Nanobody Design Against a Rhodanese-Related Sulfurtransferase

How does a small protein grip a surface that is greasy in one place and charged in the next? The target is a rhodanese-related sulfurtransferase from Campylobacterales, and the binder is a nanobody.

Target sequence: MNAYPTKDLFREKRKLPIIDIRTEQEWIQTGILEKSHTITFFDEMGNYNIESFLAELHGIIGKGKDNEFMLICRTGSRTGQIANYLAQSGYKPINLAGGIHYVLAQKSYEIVPYKK
Starting nanobody: QVQLVESGGGLVQAGGSLRLSCAASGSISIILYMGWYRQAPGKQREVVATSNEDGDTYYADSVKGRFTISRDNDKNTVDLQMNNLKPEDTADYYCRALVPSPGRLFDEYWGQGTQVTVSS

Predicted complex (target, then binder):
Amino acid sequence: MNAYPTKDLFREKRKLPIIDIRTEQEWIQTGILEKSHTITFFDEMGNYNIESFLAELHGIIGKGKDNEFMLICRTGSRTGQIANYLAQSGYKPINLAGGIHYVLAQKSYEIVPYKK
Amino acid sequence: QVQLVESGGGLVQAGGSLRLSCAASGSISIILYMGWYRQAPGKQREVVATSNEDGDTYYADSVKGRFTISRDNDKNTVDLQMNNLKPEDTADYYCRALVPSPGRLFDEYWGQGTQVTVSS
């Protein structure tokens, strides 16, 4: 499912975890959504490991596929493709269309500094 | 199917410049990552520079400040401007593209390569 990250969406879905799939350099540069979980999918070179990503994701949503979660990247492009794959595999992702760029422009959610 | 074609290689003196270009063609919905890799004789292939669809870039330490990657999403091309070339930049240069795959996560495509030779 794709949804724009509006104030109304965040209020309606306030209990859902937010997974930020960007790199650490991106998190440092922009900050992250408050209480979001930082789990890199692609490194800077476009390499990824789906098994490692799923292991970290399961630490947040559990081993089942019934729990909804939100995915965010810079503009929604990376997470759009990842969300499509996960949905085909039985997961319930919500892709945040427009990404953190949308959130920053609309001021729809609290952005905090990234701390490792 | 996606095909990648590199161009722009050649012979250049140290300190010179070259611009490499890679054009993607075929059945393309989106290319998430495009990048340049190189392989010198007897060495393993190494990353040079990459760019994702959002314009984020990565450069190997050995080329930072000398090489610039640029991408045109309308034309599905990626270019590498190579300045202040050194003999150690001599290699075959390859274009790579990462594309969404139905039923799989992503497919990886490589070009045939273009030779860059930097003389002293």

Residues are counted sequentially along each chain, so the nanobody numbers are not a standard antibody scheme. The target's loop from Phe41 to Tyr48 offers aromatic rings, a methionine and exposed backbone. Beside it, Ile50 and Tyr85 add hydrophobic surface, while Arg74 and Arg78 bring positive charge, with Glu26 and Glu44 as acidic neighbours. A binder must match each patch with suitable chemistry.

Every structure and ranking here is computed; no experiment has yet tested any of these effects. Each mutant is compared with the parent, the best design so far, and its substitutions carry forward only if it becomes the new parent.

1. What happens when Asp54His+Leu105Val changes two loops at once? In CDR2, the binder's Asp54 forms a salt bridge with target Arg78 and hydrogen bonds with Arg74 and Thr75. In CDR3, Leu105 packs on Phe41, Tyr48, Ile50 and Tyr85. Result: the mutant ranks worse, and the parent stays. His54 only packs on Arg74 and Thr75, while Val105 keeps all four of leucine's neighbours. The polar losses or the smaller valine could be responsible; the pair alone cannot say which.

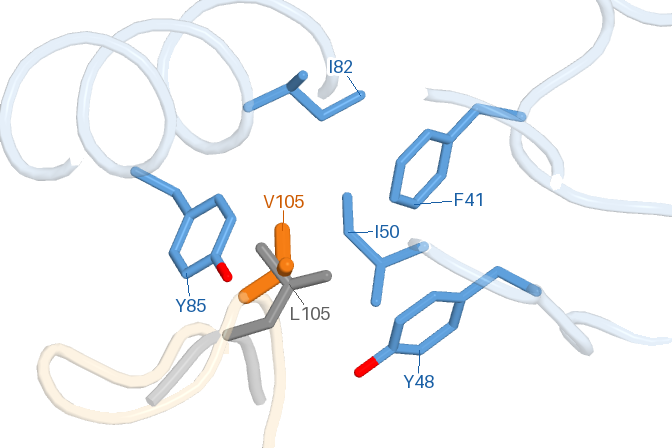
Leu105Val beside target residues Phe41, Tyr48, Ile50, Ile82 and Tyr85, with the old side chain gray, the new one orange and the target blue. Each close-up shows one of several predicted models, with close polar atoms joined by dashes; the description keeps to bonds found in a majority of the models.

2. Does CDR2 need a negative charge at position 56? Asp56 makes salt bridges with Arg74 and Arg78 but also sits near the like-charged Glu26. The substitution is Asp56Asn. Result: it is predicted to be tolerated, ranking about level with the parent, which stays. Asn56 keeps a hydrogen bond to Arg74. Losing attraction to the arginines may be offset by losing repulsion from Glu26.

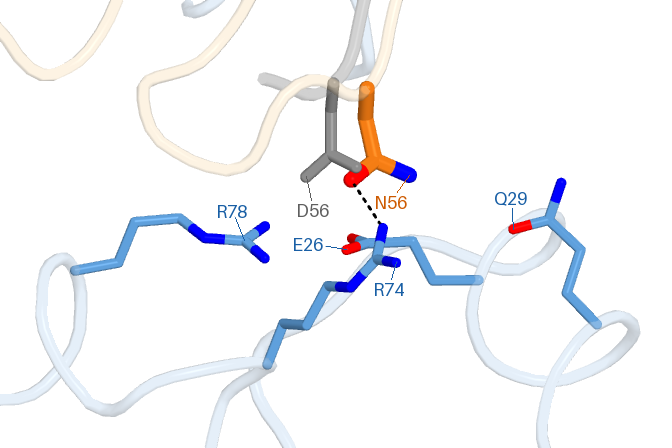
Asp56Asn near target residues Glu26, Gln29, Arg74 and Arg78.

3. What does an aromatic ring contribute at position 33? Tyr33, in CDR1, packs on the target's Phe42, Met45 and Gly46. The substitution is Tyr33Val. Result: predicted affinity falls, so the parent is unchanged. Val33 scarcely reaches Gly46, and Arg96 loses its hydrogen bond to the backbone of Met45, although Tyr37 gains one there. Valine is probably too small to cover the surface that tyrosine covered.

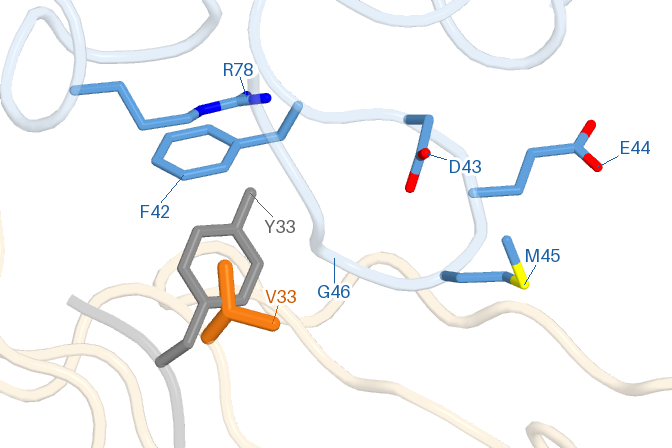
Tyr33Val near target residues Phe42, Asp43, Glu44, Met45, Gly46 and Arg78.

4. How does the site respond to more polar side chains in Tyr33Thr+Gly103His+Phe106Tyr? Tyr33 has the contacts just described, Gly103 in CDR3 has no steady target contact, and Phe106 in CDR3 packs on Phe41, Phe42, Tyr48 and Gln81. Result: this mutant ranks worse and is not carried forward. Thr33 makes only slight contact with Met45 and Gly46, and His103 finds no steady partner. Tyr106 gains a hydrogen bond to the backbone of Gly46 but loses Phe41 and Gln81. Small, polar Thr33 may contribute to the drop, but the three effects are not separated.

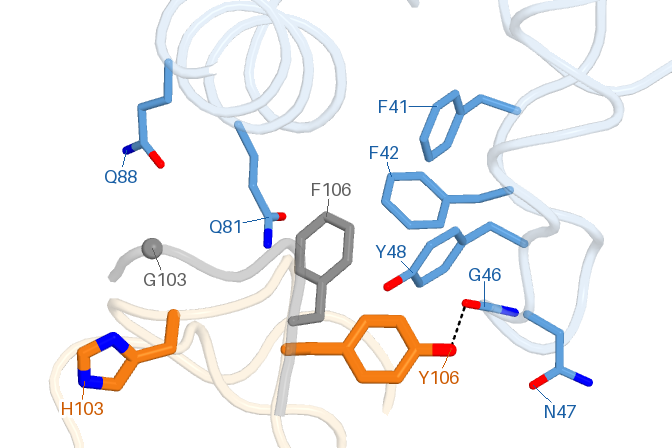
Gly103His and Phe106Tyr near target residues Phe41, Phe42, Gly46, Asn47, Tyr48, Gln81 and Gln88.

5. What does Asp54His do by itself? The parent's Asp54 still has its salt bridge with Arg78 and its hydrogen bonds to Arg74 and Thr75. Result: the mutant ranks better and becomes the new parent. His54 packs on Arg74 and Thr75, while the backbones of Ser101 and Leu105 gain hydrogen bonds to Gln81. These new CDR3 contacts may compensate for the lost salt bridge, though the contacts do not fully explain the gain. The comparison also implies that Leu105Val was the costly half of the first pair.

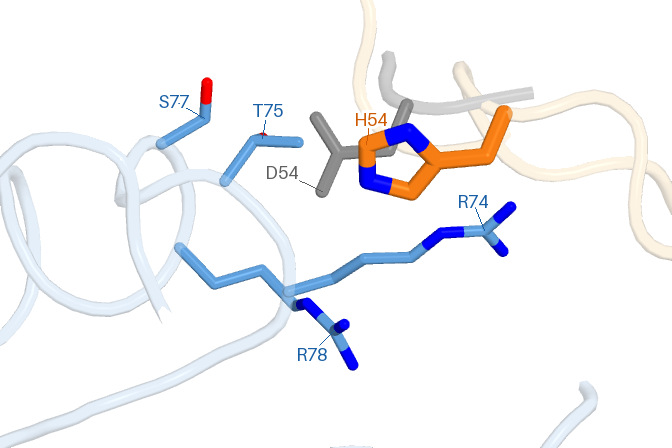
Asp54His near target residues Arg74, Thr75, Ser77 and Arg78.

6. Can position 103 use a negative charge? Gly103, in CDR3, has no steady contact with the target, and the substitution is Gly103Asp. Result: no real change in rank, so the parent stays. Asp103 also lacks a steady contact, which plausibly explains why so little happens.

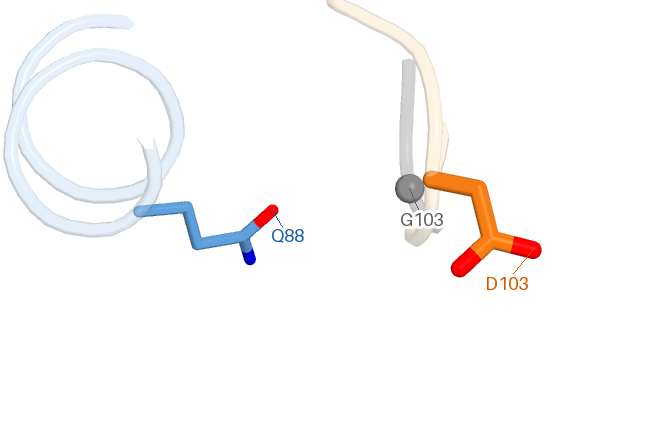
Gly103Asp near target residue Gln88.

7. What if three contact positions change character together, in Tyr58Lys+Arg96Gly+Leu105Trp? Tyr58, in CDR2, packs on Glu44 and Met45. Arg96, in CDR3, hydrogen-bonds to the backbones of Met45 and Gly46. Leu105 packs on Phe41, Tyr48, Ile50 and Tyr85, and its backbone bonds to Gln81. Result: the combination is predicted to be highly damaging, and the parent stays. The model cannot place the new residues reliably, so their contacts cannot be read. Losing an aromatic ring, losing a hydrogen-bonding side chain and adding bulk are all possible causes.

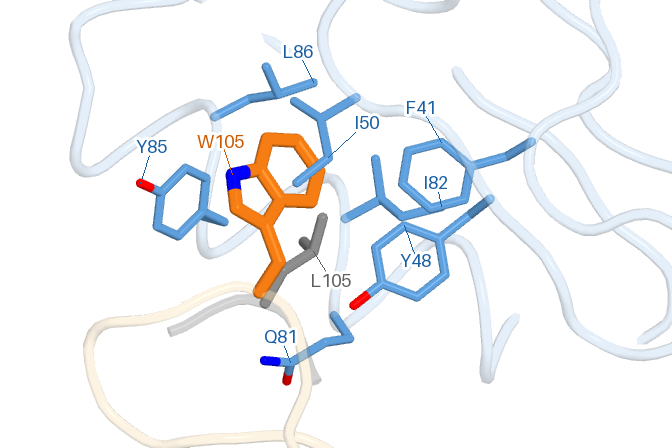
Leu105Trp near target residues Phe41, Tyr48, Ile50, Gln81, Ile82, Tyr85 and Leu86.

8. How do changes of size play out in Tyr58Ala+Leu98Ile+Phe106Trp? Tyr58 packs on Glu44 and Met45, Leu98 in CDR3 packs on Phe42, and Phe106 covers Phe41, Phe42, Tyr48, Gln81 and Ile82. Result: predicted affinity falls sharply, leaving the parent in place. Ala58 keeps Met45 but loses Glu44, Ile98 stays on Phe42, and Trp106 loses only Ile82. The small alanine may leave surface uncovered, yet these modest contact changes do not account for so large a drop.

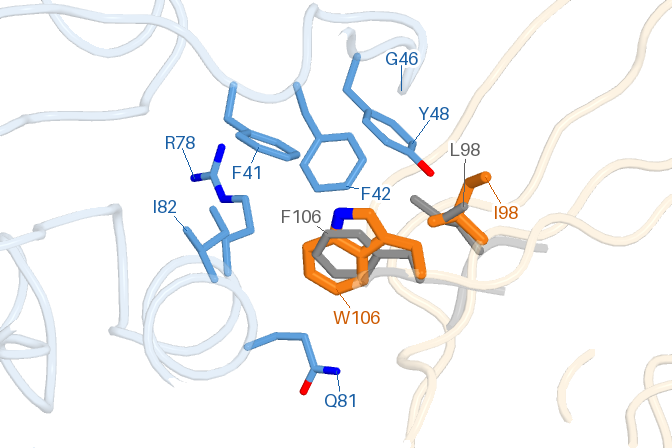
Leu98Ile and Phe106Trp near target residues Phe41, Phe42, Gly46, Tyr48, Arg78, Gln81 and Ile82.

9. What is the balance when one side chain grows and another shrinks, in Tyr33Trp+Leu105Val? Tyr33 packs on Phe42, Met45 and Gly46; Leu105 packs on Phe41, Tyr48, Ile50 and Tyr85 and holds Gln81 through its backbone. Result: the mutant ranks worse, and the parent is kept. Trp33 adds packing on Glu44 and Arg78 and a hydrogen bond to the backbone of Glu44. Val105 loses Ile50 and the bond to Gln81. The smaller valine is the likelier weakness, but the pair does not prove it.

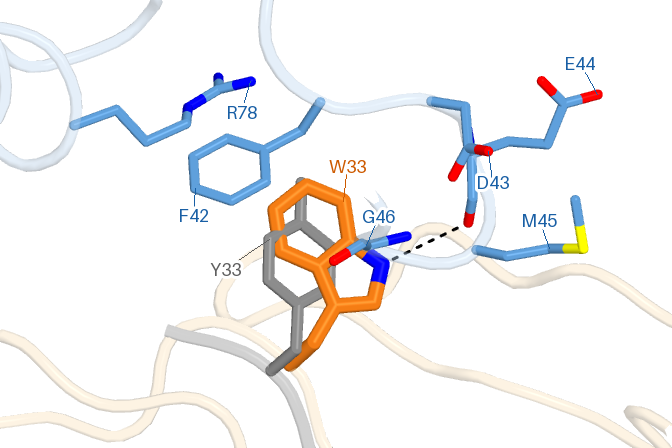
Tyr33Trp near target residues Phe42, Asp43, Glu44, Met45, Gly46 and Arg78.

10. Would a ring at position 98 suit the ring of the target's Phe42? Leu98 packs on that residue, and the substitution is Leu98Phe. Result: it is predicted to be strongly damaging, and the parent stays. Phe98 loses Phe42 and only grazes Gly46 and Tyr48. Arg96 also exchanges its bonds to the backbones of Met45 and Gly46 for one to Asn47. The bulkier ring probably does not fit in leucine's place.

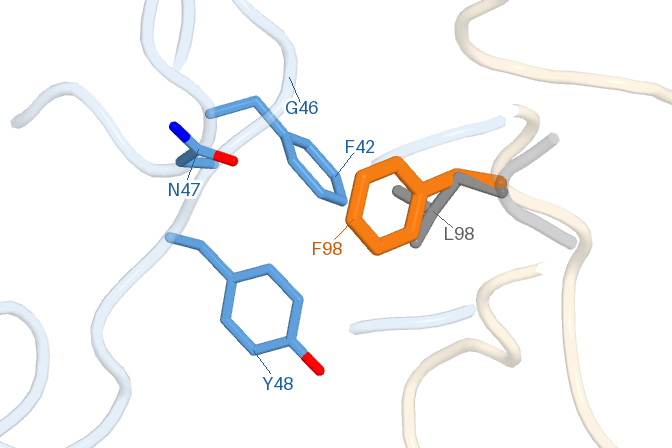
Leu98Phe near target residues Phe42, Gly46, Asn47 and Tyr48.

11. How much does a little hydrophobic bulk matter in Thr50Ser+Leu105Val? Thr50, in CDR2, hydrogen-bonds to the backbone of Glu44 and packs on Met45. Leu105 has the packing and backbone bond described above. Result: this mutant ranks far worse, so neither substitution is retained. Ser50 still packs on Met45 but moves its hydrogen bond to that residue's backbone. Val105 loses Ile50 and keeps the bond to Gln81. Both edits trim hydrophobic surface, which may weaken packing, but their shares are unknown.

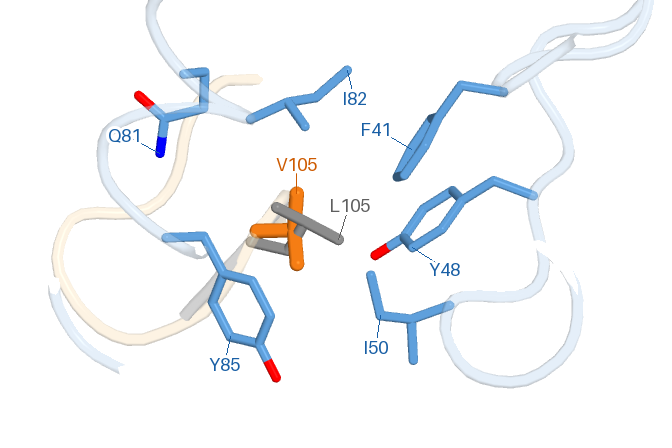
Leu105Val near target residues Phe41, Tyr48, Ile50, Gln81, Ile82 and Tyr85.

12. What if CDR1 becomes bulkier through Ser29Thr+Leu32Phe+Tyr33Trp? Ser29 has no steady target contact, Leu32 packs on Phe42, and Tyr33 packs on Phe42, Met45 and Gly46. Result: predicted affinity rises, and this mutant becomes the new parent. Thr29 still has no steady contact. Phe32 moves to Ser77 and Arg78, while Trp33 adds Glu44, including a hydrogen bond to its backbone. The larger aromatic surfaces may explain the gain, though credit belongs to the set.

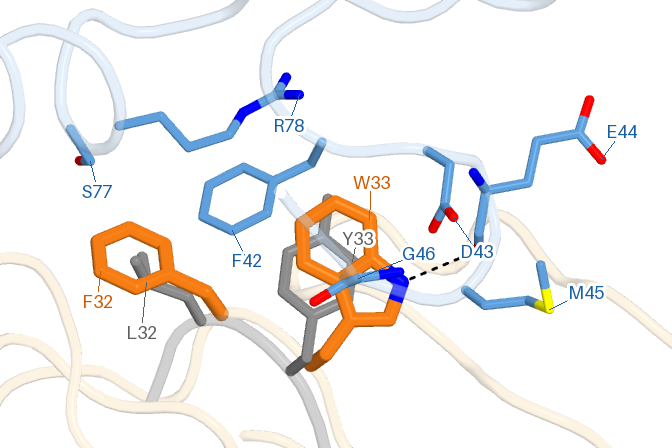
Leu32Phe and Tyr33Trp near target residues Phe42, Asp43, Glu44, Met45, Gly46, Ser77 and Arg78.

13. Which polar groups matter in Asp56Ser+Tyr58Phe+Arg104Lys? Asp56 forms a salt bridge with Arg74 near Glu26, Tyr58 packs on Glu44 and Met45, and Arg104 in CDR3 bonds to Gln81 through its backbone. Result: the set is predicted to be tolerated, with rank almost unchanged and the parent kept. Ser56 only brushes Glu26 and Gln29, whereas Phe58 and Lys104 retain their predecessors' contacts. Keeping the ring at 58 may help, although opposing effects could also cancel.

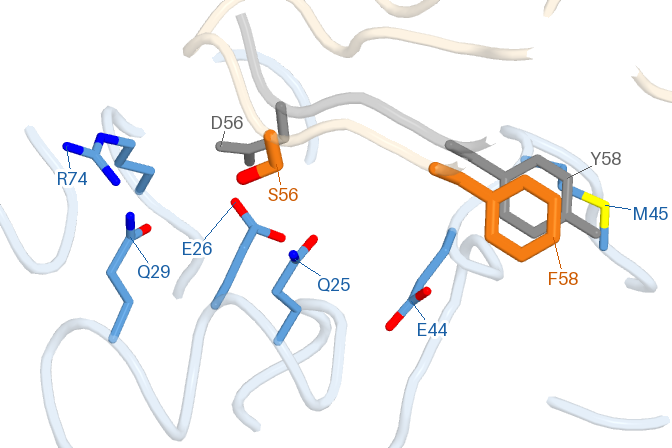
Asp56Ser and Tyr58Phe near target residues Gln25, Glu26, Gln29, Glu44, Met45 and Arg74.

14. Must position 106 be aromatic? Phe106 packs on Phe41, Phe42, Tyr48, Gln81 and Ile82, and the substitution is Phe106Met. Result: the mutant ranks about equal to the parent, which remains. Met106 packs only on Phe42 and Tyr48, while Leu105 adds packing on Gln81 and Arg96 gains a hydrogen bond to Asn47. Methionine is also hydrophobic, which may be why the change costs little.

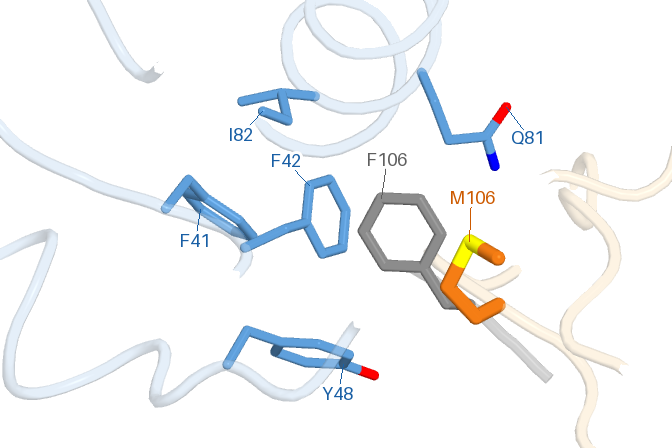
Phe106Met near target residues Phe41, Phe42, Tyr48, Gln81 and Ile82.

15. What do Trp33Leu+Asp56Glu reveal about ring and charge? Trp33 packs on Phe42, Glu44, Met45 and Gly46 and bonds to the backbone of Glu44; Asp56 forms a salt bridge with Arg74. Result: predicted affinity falls steeply, and the parent stays. Leu33 hardly meets Gly46, Thr50 loses its contacts with Glu44 and Met45, and Glu56 keeps the salt bridge. With the charge preserved, the missing aromatic surface is the likelier problem, but the edits are not isolated.

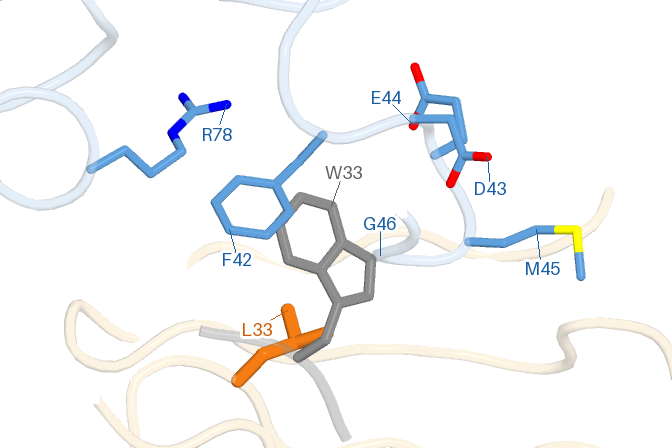
Trp33Leu near target residues Phe42, Asp43, Glu44, Met45, Gly46 and Arg78.

16. How does CDR3 respond to Leu98Ile+Leu105Pro? Leu98 packs on Phe42. Leu105 packs on Phe41, Tyr48, Ile50, Ile82 and Tyr85, with its backbone bonded to Gln81. Result: the pair is predicted to be advantageous and becomes the new parent. Ile98 stays on Phe42. Pro105 gives up Phe41 and Ile82 but keeps the other contacts, while the backbones of Pro102 and Phe106 gain bonds to Gln88 and Tyr48. Proline's rigidity may help hold the loop, but the pair shares the credit.

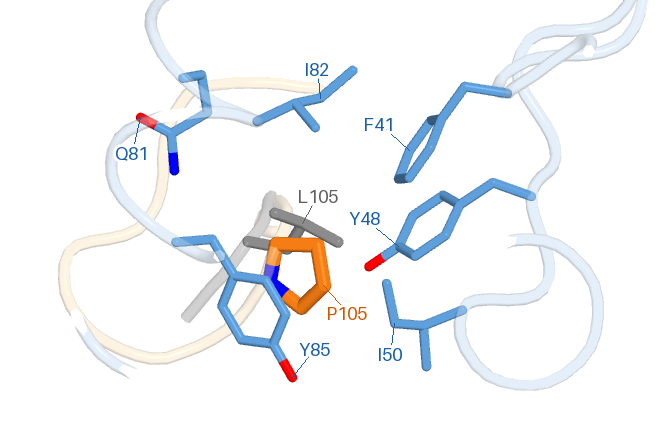
Leu105Pro near target residues Phe41, Tyr48, Ile50, Gln81, Ile82 and Tyr85.

17. Can CDR3 accept a different set of side chains, Arg96Asp+Ile98Tyr+Pro105Met? Arg96 hydrogen-bonds to Asn47 and the backbones of Met45 and Gly46, Ile98 packs on Phe42, and Pro105 packs on Tyr48, Ile50 and Tyr85 while its backbone holds Gln81. Result: the mutant ranks far worse, so the parent is unchanged. None of the three new residues has a dependable modelled position. Reversed charge at 96 and extra bulk at 98 are plausible causes, but the trial cannot divide the blame.

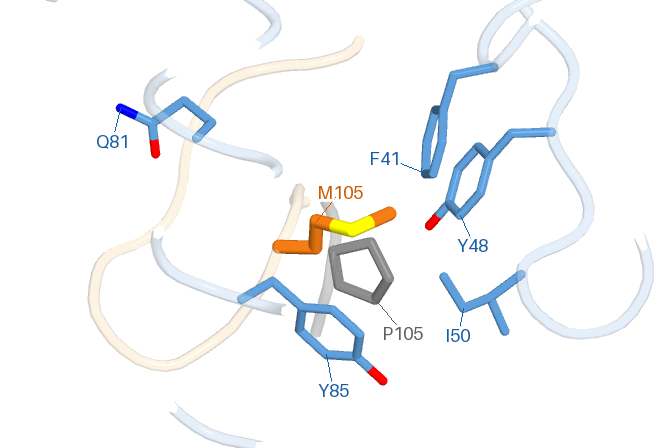
Pro105Met near target residues Phe41, Tyr48, Ile50, Gln81 and Tyr85.

18. Does Asp56Asn behave differently in this altered interface? Asp56 forms a salt bridge with Arg74 and remains near Glu26. Result: rank is essentially unchanged, and the parent stays. Asn56 hydrogen-bonds to Gln25 and Gln29, while Glu53 gains a salt bridge with Arg78. These polar contacts may make up for the lost charge pairing.

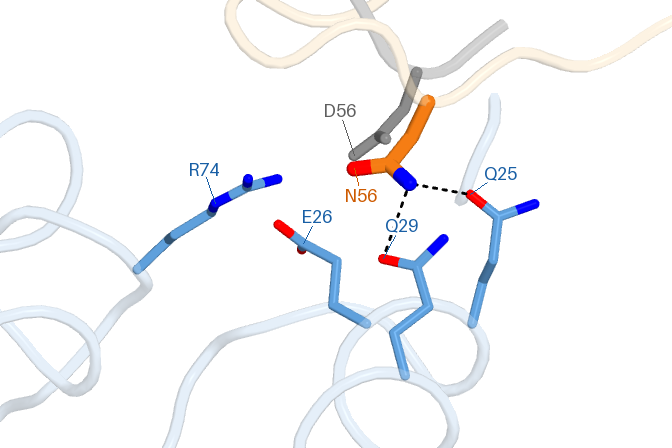
Asp56Asn near target residues Gln25, Glu26, Gln29 and Arg74.

The best design is therefore the mutant from question 16. It carries Ser29Thr, Leu32Phe, Tyr33Trp, Asp54His, Leu98Ile and Leu105Pro, and is predicted to rank far better than the starting nanobody.

Final nanobody: QVQLVESGGGLVQAGGSLRLSCAASGSITIIFWMGWYRQAPGKQREVVATSNEHGDTYYADSVKGRFTISRDNDKNTVDLQMNNLKPEDTADYYCRAIVPSPGRPFDEYWGQGTQVTVSS

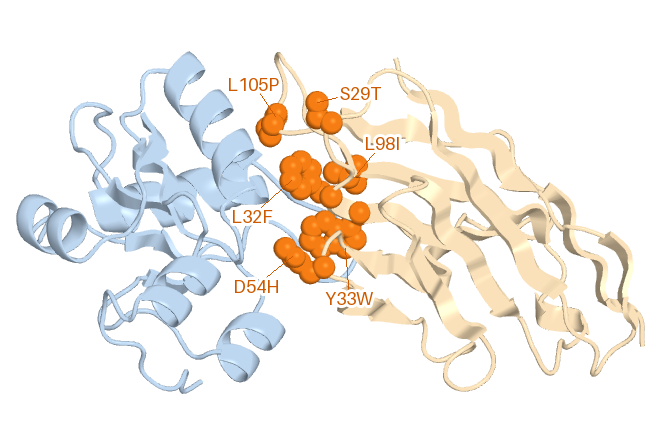
The whole final complex, with the target pale blue, the binder pale orange and the side chains that differ from the start shown as orange spheres.

What does this target want from a binder? At position 33 the predictions favor a large aromatic, especially tryptophan, over the Phe42 to Gly46 loop; valine, threonine and leucine all appear in poorer mutants. Phe32 accompanies Trp33 in a better design, but its own share is unknown. At 98 they favor a compact hydrophobic residue against Phe42: phenylalanine alone is damaging, and tyrosine appears in a failed combination.

At 105, proline is favored alongside Ile98, leucine serves well, and valine is best avoided. Position 106 calls for hydrophobic character, with phenylalanine and methionine ranking alike. His54 is favored over aspartate, despite the lost salt bridge. Position 56 tolerates asparagine, so its negative charge seems dispensable.

More cautiously, the predictions support keeping Thr50, an aromatic at 58 and Arg96, since their poorer replacements were tested only in combinations. Position 103 has little influence. The broad lesson is to cover the greasy loop with well-fitted hydrophobic and aromatic groups, use hydrogen bonds to reach its backbone, and avoid assuming that more bulk or more charge is better.